# Side-chain preferences of a minibinder at the surface of a DUF5666 domain

The surface covered by the binder is a patch of β-strands and adjoining loops on a DUF5666 domain-containing protein from *Lichenibacterium*. It mixes hydrophobic side chains with small polar and charged ones. Everything said here about structures and binding outcomes comes from computational prediction rather than measurement.

Target sequence: MSDTVTLSGTVADVFAHRFTLKGEGGTVLADLGPKGAERIRLAPGDVVTVTGDAKPSEIKVRTVLRAGETVEVPQGPKPHGKPHGRPGDRSEAA

Starting minibinder, 66 residues: SLNFYITDIMKVKNYVVFKYKKGTYWYVDKKTGKDKPVSPKKQKLFKKYMKKGNPKKIAKELKKEQ

Predicted starting complex, target first:
């Protein structure tokens, strides 16, 4: 069972689909995954708050808060192009 | 247990080398994001080179880990 953690800090290193987050409690290794890294383009110096699943060797990031905006890491099948029905734009009011 | 805090980080050519605070040295392939532990027999050697900031010796040892 993984614990959920929320950590704040400054992005220090960005490499592959991972980054290091330097915070008051220390530096952590975080993983956005390929899809997350494409959606959430972090740069060294960014001040963020991340929420994710604490794994033994990394944090699997679920959300990133930066400059008042929260962005979620895509999960499961791609959000666009999934075979289920259209996005809720057609069924919203119904 | 939870062990994702790290110390001692060094970027070398194709890899990032780091130590878990309550663990051992590992390295990550910068291109793929895959991580692997440094061999147990080399842990003290990596500690020495990482503490001295010797990226050339770290890179040489990482080639041997391949």
């Amino acid at each position: 069972m993984s614990d959920t953690v929320t950590l704040s800090g400054t992005v220090a290193d960005v490499f592959a689909h991972r980054f290091t987050l330097k915070g008051e409690g220390g530096t952590v290794l975080a993983d956005l995954g390929p899809k997350g890294a494409e959606r959430i383009r972090l740069a060294p110096g960014d001040v963020v708050t991340v929420t994710g699943d604490a794994k033994p060797s990394e944090i699997k990031v679920r959300t990133v808060l930066r400059a008042g905006e929260t962005v979620e890491v895509p999960q499961g099948p791609k959000p666009h192009g999934k075979p289920h029905g259209r996005p809720g734009d057609r069924s919203e009011a119904a | 247990s939870l062990n994702f805090y790290i110390t001692d980080i060094m970027k070398v050519k194709n890899y990032v080398v780091f130590k878990y605070k309550k663990g051992t040295y590992w390295y990550v392939d910068k291109k793929t994001g895959k991580d692997k532990p440094v061999s147990p027999k080399k842990q003290k050697l990596f500690k020495k080179y990482m503490k001295k900031g010797n990226p050339k010796k770290i890179a040489k040892e990482l080639k041997k880990e391949q």

The binder's N-terminal loop lies along target residues Gly25 to Leu29 and reaches the stretch from Ala54 to Ile59. Its strands meet target Asp13, Phe15, Arg18, Leu29 and Ser57. Each step makes one or two substitutions in the template, meaning the best design so far, and is compared with it.

## The central sheet and its flanking loops

The first step, Y20L, is predicted to improve binding. Tyr20, on the binder's second strand, rests against target Ser57 and hydrogen-bonds to its backbone. Leucine keeps the contact without the bond, and the pose shifts. Binder Asn3 and Phe4 lose backbone hydrogen bonds to target Pro56 and Leu29, while binder Phe18 and Trp26 settle against Ser57 and binder Asp35 hydrogen-bonds to it. The smaller side chain may let its neighbours gather around this serine. Leu20 enters the template.

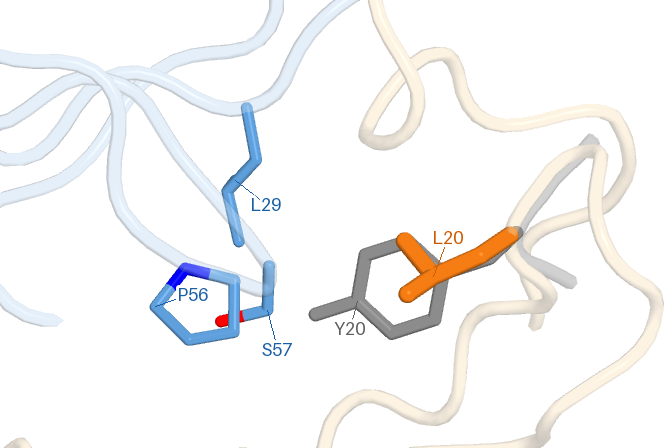
Y20L beside target Leu29, Pro56 and Ser57, with the old side chain gray, the new one orange and target residues blue. These views use one predicted model apiece and draw its polar contacts as dashes; a bond that most other predictions lack is treated as absent in the text.

Y5S+G33Q is predicted to be damaging. In the binder's N-terminal loop, Tyr5 covers target Gly25, Gly26 and Val28, whereas serine only grazes that area. On the fourth strand, Gln33 retains the glycine's backbone bond to target Arg18, contacts Ala16 and His17, and hydrogen-bonds to the His17 backbone. Losing the aromatic cover may outweigh these additions, but the two effects cannot be separated.

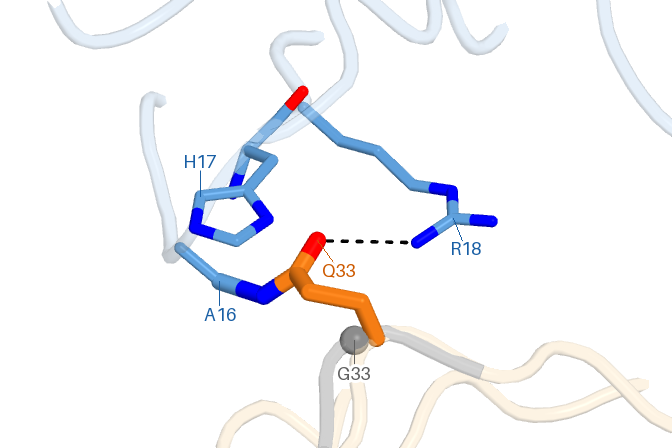
G33Q with target Ala16, His17 and Arg18.

K30R is predicted to impair binding. The binder's loop residue Lys30 only brushes target Ala16. Arginine leans on target Phe15 and makes a backbone hydrogen bond with Ala16, and the backbone of binder Thr32 gains one to target His17. These added contacts do not explain the decline.

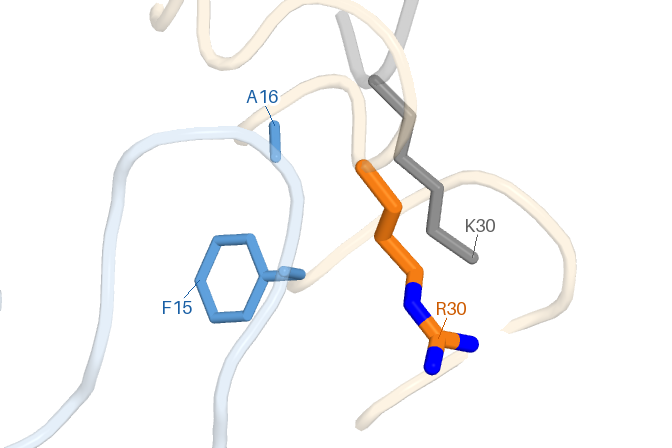
K30R with target Phe15 and Ala16.

For V16T, the predicted effect is damaging. Both side chains sit against target Phe15 from the binder's second strand. Threonine has nearly the shape of valine but replaces a methyl group with a hydroxyl, which is probably a poorer neighbour for a nonpolar ring.

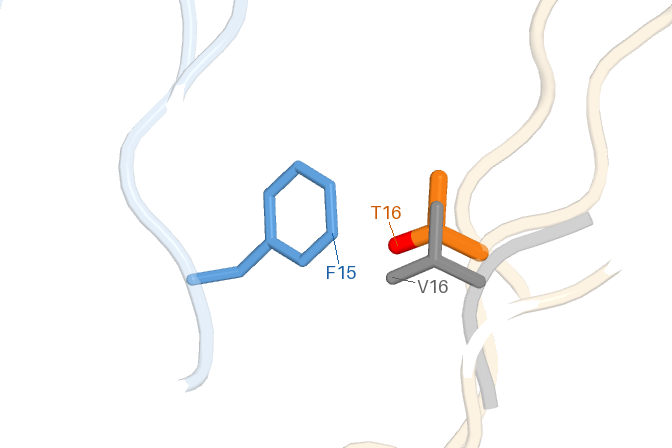
V16T next to target Phe15.

## The N-terminal loop

F4Y is predicted to be tolerated, with essentially no change in binding. Binder Phe4 nestles among target Val28, Ala54, Ser57, Glu58 and Ile59, whereas tyrosine makes only glancing contact with Val28 and Lys55 to Ser57. The contacts do not show why this looser fit costs so little. The template keeps Phe4.

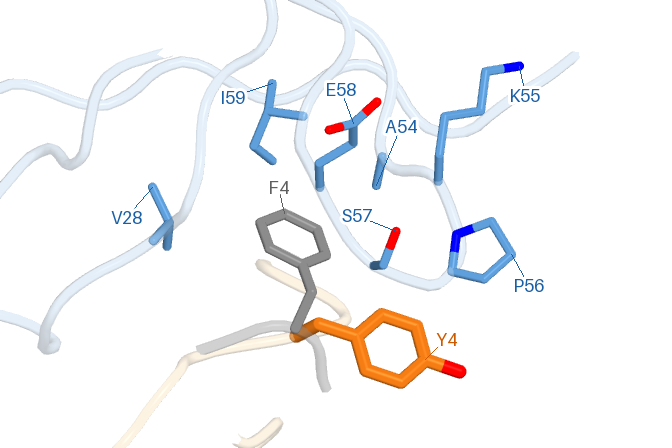
F4Y with target Val28 and Ala54 to Ile59.

With F4W, binding is predicted to be impaired. Tryptophan still meets target Val28, Ala54 and Ser57 and adds Pro56, but loses Glu58 and Ile59. Its double ring may be too bulky to sit as phenylalanine does.

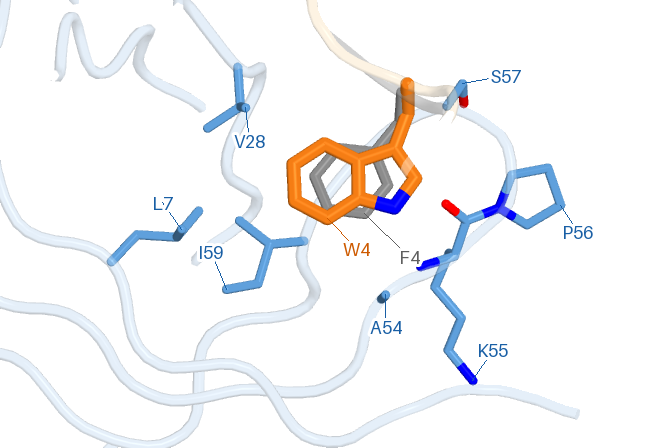
F4W with target Leu7, Val28, Ala54 to Ser57 and Ile59.

I6R+K34L is predicted to be severely damaging. In the template, binder Ile6 forms a backbone hydrogen bond with target Thr27, and Lys34 on the fourth strand lies at the fringe of target Arg18. The variant cannot be placed reliably on the target, so its contacts are unknown. A long, charged side chain could disturb the backbone pairing at position 6, although either substitution may be responsible.

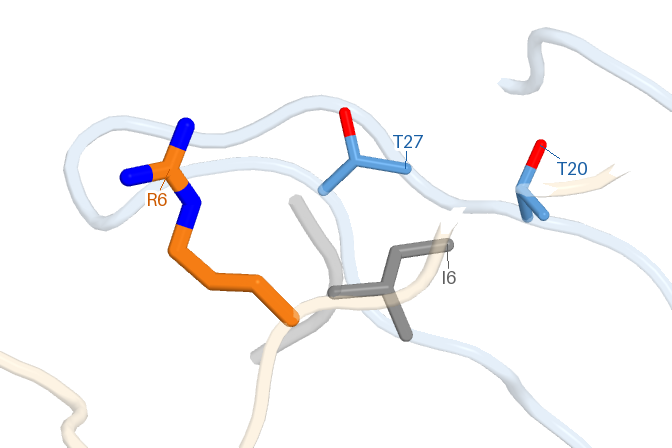
I6R near target Thr20 and Thr27.

## The strands and the periphery

K11R+V28L is predicted to impair binding. On the binder's first strand, arginine preserves the salt bridge from Lys11 to target Asp13 but not the close side-chain fit. On the third strand, Leu28 keeps the valine's contact with target Phe15 and trades Arg18 for Leu29. Binder Phe4 also loses target Ile59, while binder Asp35 is no longer close to the like charge of target Glu58. The larger residues may fit less snugly, though neither is tested alone.

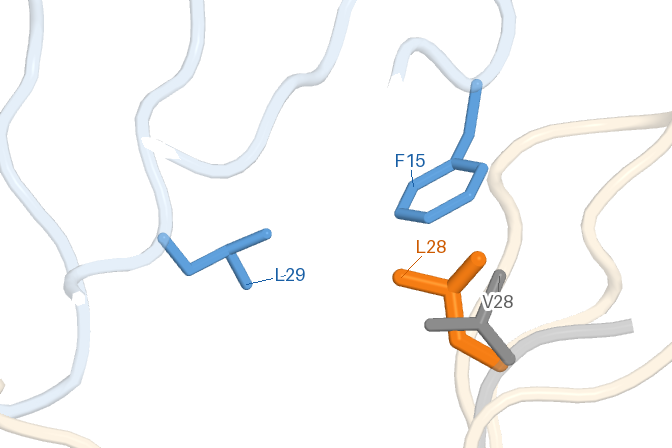
V28L near target Phe15 and Leu29, with the old binder laid onto the new pose.

P55A is predicted to be tolerated, leaving binding about the same. The position belongs to the binder's second helix, where neither residue makes lasting contact with the target. Proline stays in the template.

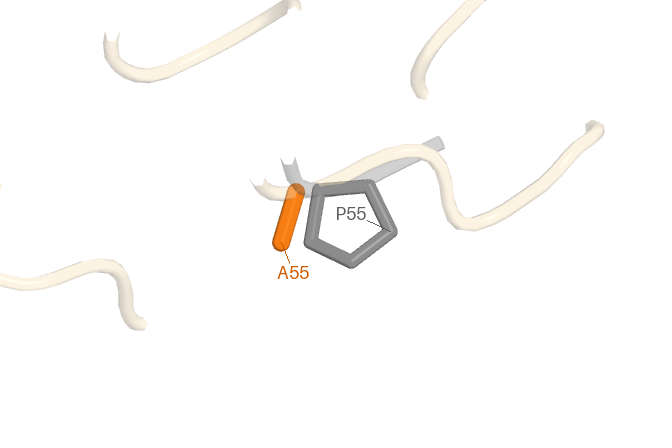
P55A, with no target residue close enough to be drawn.

The prediction for L20F is that it impairs binding. Phenylalanine still touches target Ser57, but the pose shifts, and binder Phe18, Trp26 and Asp35 all lose their interactions with that serine. These are the contacts that arrived with leucine, which suggests that a ring at position 20, with or without a hydroxyl, keeps its neighbours away.

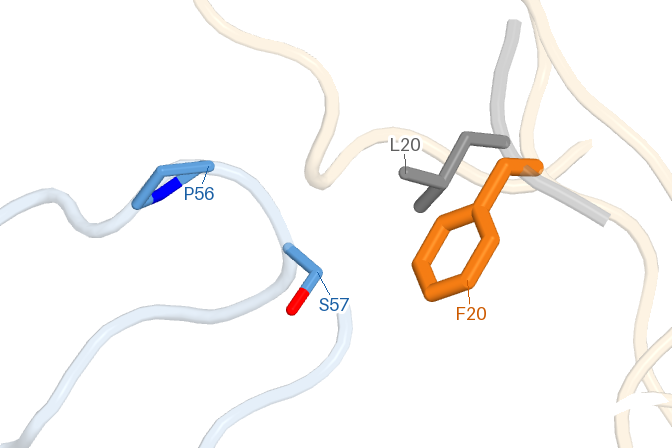
L20F with target Pro56 and Ser57.

## Contacts with the Ala54–Ile59 stretch and nearby strands

F4L+P37R is predicted to be advantageous. Binder Leu4 keeps target Ala54, Ser57 and Glu58, gains Pro56, and gives up Val28 and Ile59. Binder Leu20 loosens its contact with Ser57. Position 37, on the binder's fourth strand, has no persistent target contact as proline or arginine. Leucine may suit the target's loop better, but replacing a strand proline could also help the binder's fold, so neither gets sole credit. Both join the template.

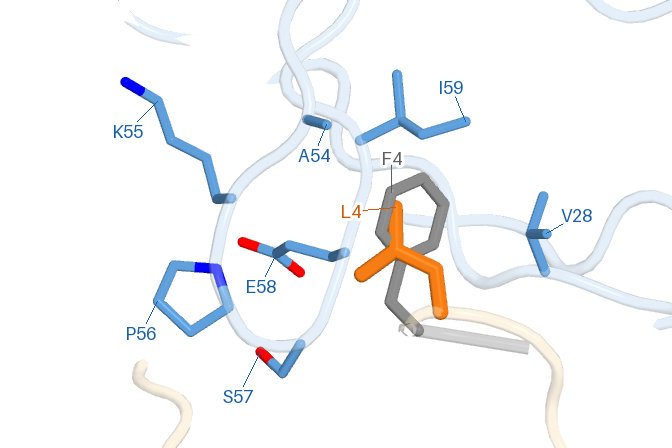
F4L with target Val28 and Ala54 to Ile59.

L4V is predicted to be damaging. Valine touches target Ser57 and Ile59 but loses Ala54, Pro56 and Glu58, although binder Leu20 regains Ser57. The shorter side chain, branched close to the backbone, seems unable to span the loop as leucine does.

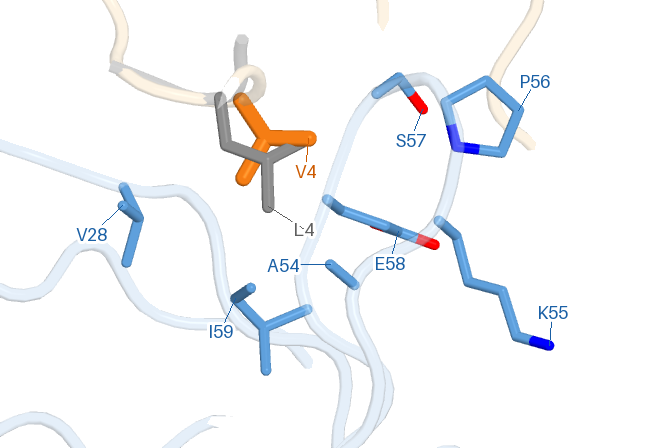
L4V with target Val28 and Ala54 to Ile59.

N3Q+I6V is predicted to impair binding sharply. Binder position 3 has no stable target contact before or after. Val6 keeps the backbone bond to target Thr27 and the contact with Val28, but lies against Thr27 instead of reaching Leu29 as isoleucine does. Binder Lys30 gains contact with target Phe15. Reduced hydrophobic reach may contribute, but these modest changes do not account for so large a loss, and Gln3 may share in it.

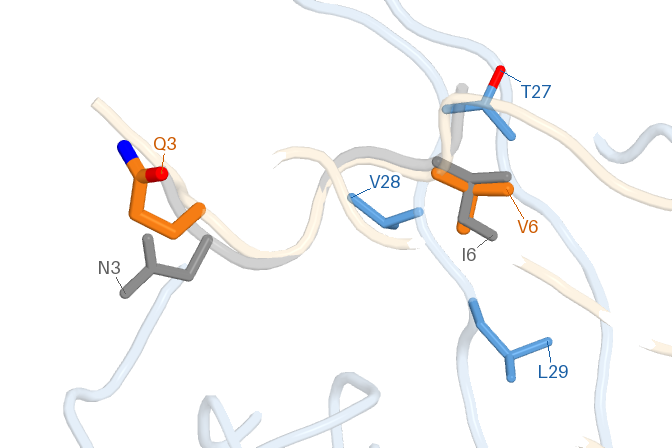
I6V and N3Q, with target Thr27, Val28 and Leu29.

L4Y is predicted to impair binding. Tyrosine keeps target Ala54 and Glu58 but turns from Pro56 and Ser57 toward Val5, Val28 and Ile59. Binder Ile6 slips from target Val28 and Leu29 to Thr27, and binder Trp26 loses target Pro56, while Leu20 regains Ser57. The ring appears to unsettle nearby contacts. Since tyrosine earlier matched phenylalanine, this indirectly suggests that leucine contributes to the predicted advantage of F4L+P37R.

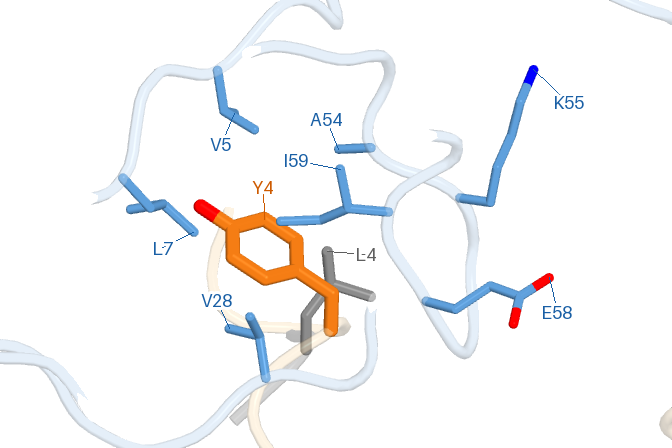
L4Y with target Val5, Leu7, Val28, Ala54, Lys55, Glu58 and Ile59.

A damaging effect is predicted for V16L. Leucine still meets target Phe15, but binder Val28 loses target Arg18 and binder Ile6 exchanges target Leu29 for Thr27. New contacts from binder Leu20 to Ser57 and Lys30 to Phe15 evidently do not compensate. Taken with the threonine result, this suggests that position 16 needs to be both compact and nonpolar.

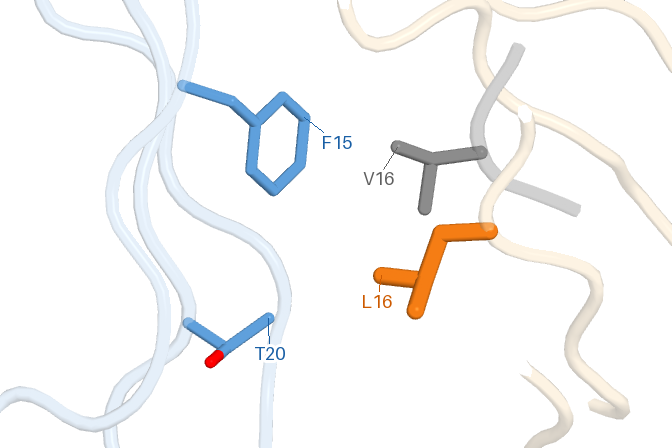
V16L with target Phe15 and Thr20.

L4I+L20Y is predicted to be strongly damaging. Binder Ile4 keeps target Ala54 but leaves Pro56, Ser57 and Glu58 for Val28 and Ile59. Binder Tyr20 restores close contact with Ser57 and the bond to its backbone. Meanwhile binder Phe18 loses Ser57, Trp26 loses Pro56, and Ile6 moves from Leu29 to Thr27. Binder Lys30 gains target Phe15 and a backbone bond with Ala16. The pattern echoes the other variants with a ring at position 20 or a β-branched residue at position 4, so both substitutions plausibly contribute.

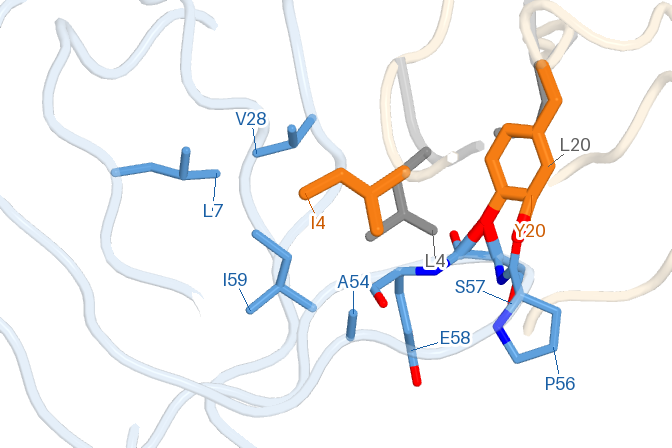
L4I and L20Y with target Leu7, Val28, Ala54 and Pro56 to Ile59.

## The fourth strand and an outlying loop

D35N is predicted to improve binding. Binder Asp35 forms a salt bridge with target Arg18 and a hydrogen bond with Ser57, but sits near the negative charge of target Glu58. Asparagine gives up the salt bridge, keeps the Ser57 bond, and both touches and hydrogen-bonds to Glu58. Binder Leu20 also returns to Ser57. Replacing a repulsive charge with a hydrogen-bond donor seems to be worth more than the lost ion pair. Asn35 is carried forward.

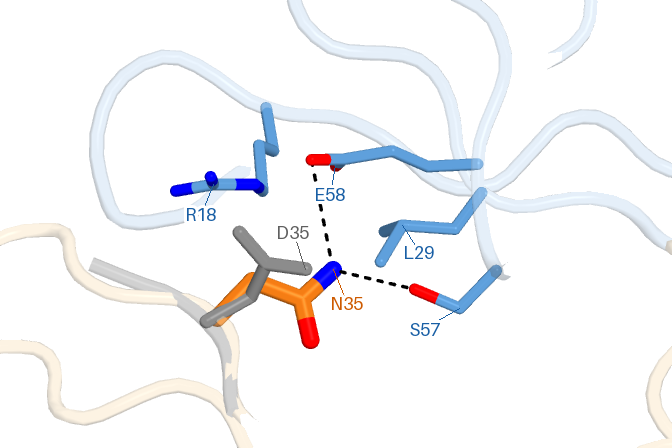
D35N with target Arg18, Leu29, Ser57 and Glu58.

N54E is predicted to be tolerated, with no clear gain or loss. This binder loop position makes no sustained target contact with either residue, so the added charge presumably has no partner there. The template retains Asn54.

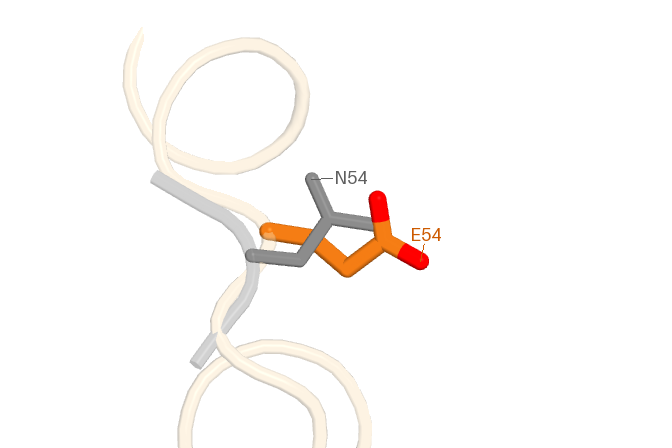
N54E, with no target residue near enough to be shown.

## The interface as a whole

The best design carries F4L+Y20L+D35N+P37R. It is predicted to bind far better than the starting design, and its interface is modelled with confidence.

Final sequence: SLNLYITDIMKVKNYVVFKLKKGTYWYVDKKTGKNKRVSPKKQKLFKKYMKKGNPKKIAKELKKEQ

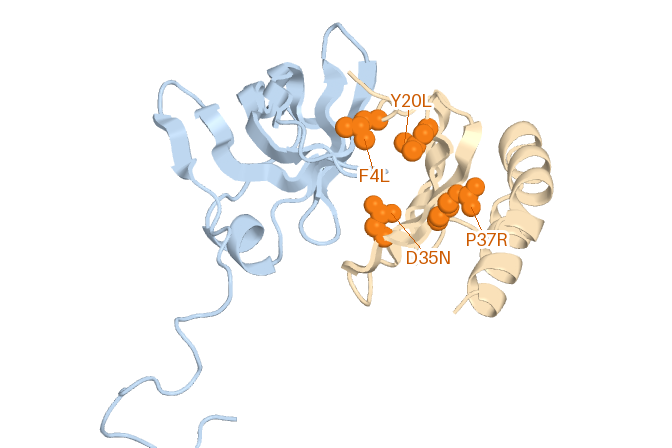
The final complex, with the target pale blue, the binder pale orange and side chains that differ from the start as orange spheres.

Around the target's Pro56–Glu58 loop, the predictions favor leucine at binder positions 4 and 20, with Phe18 and Trp26 lying against Ser57. At position 35 they favor a neutral amide that can hydrogen-bond to both Ser57 and Glu58. Against target Phe15, they favor the compact, nonpolar Val16.

The remaining interface is held by binder Tyr5 and Ile6 along target Gly25 to Leu29, Lys11 paired with target Asp13, Val28 against target Phe15 and Arg18, Lys30 at target Ala16, and the Gly33 backbone bonded to Arg18. The predictions favor keeping these, although all except Lys30 are varied only in pairs. Arg37 is retained without a separate test, while positions 54 and 55 appear permissive.

The predictions argue against rings at position 20, tryptophan or β-branched residues at position 4, polar or longer side chains at position 16, arginine at position 30, and a negative charge beside target Glu58. They favor side chains that preserve their neighbours' fit over those that merely add a contact of their own.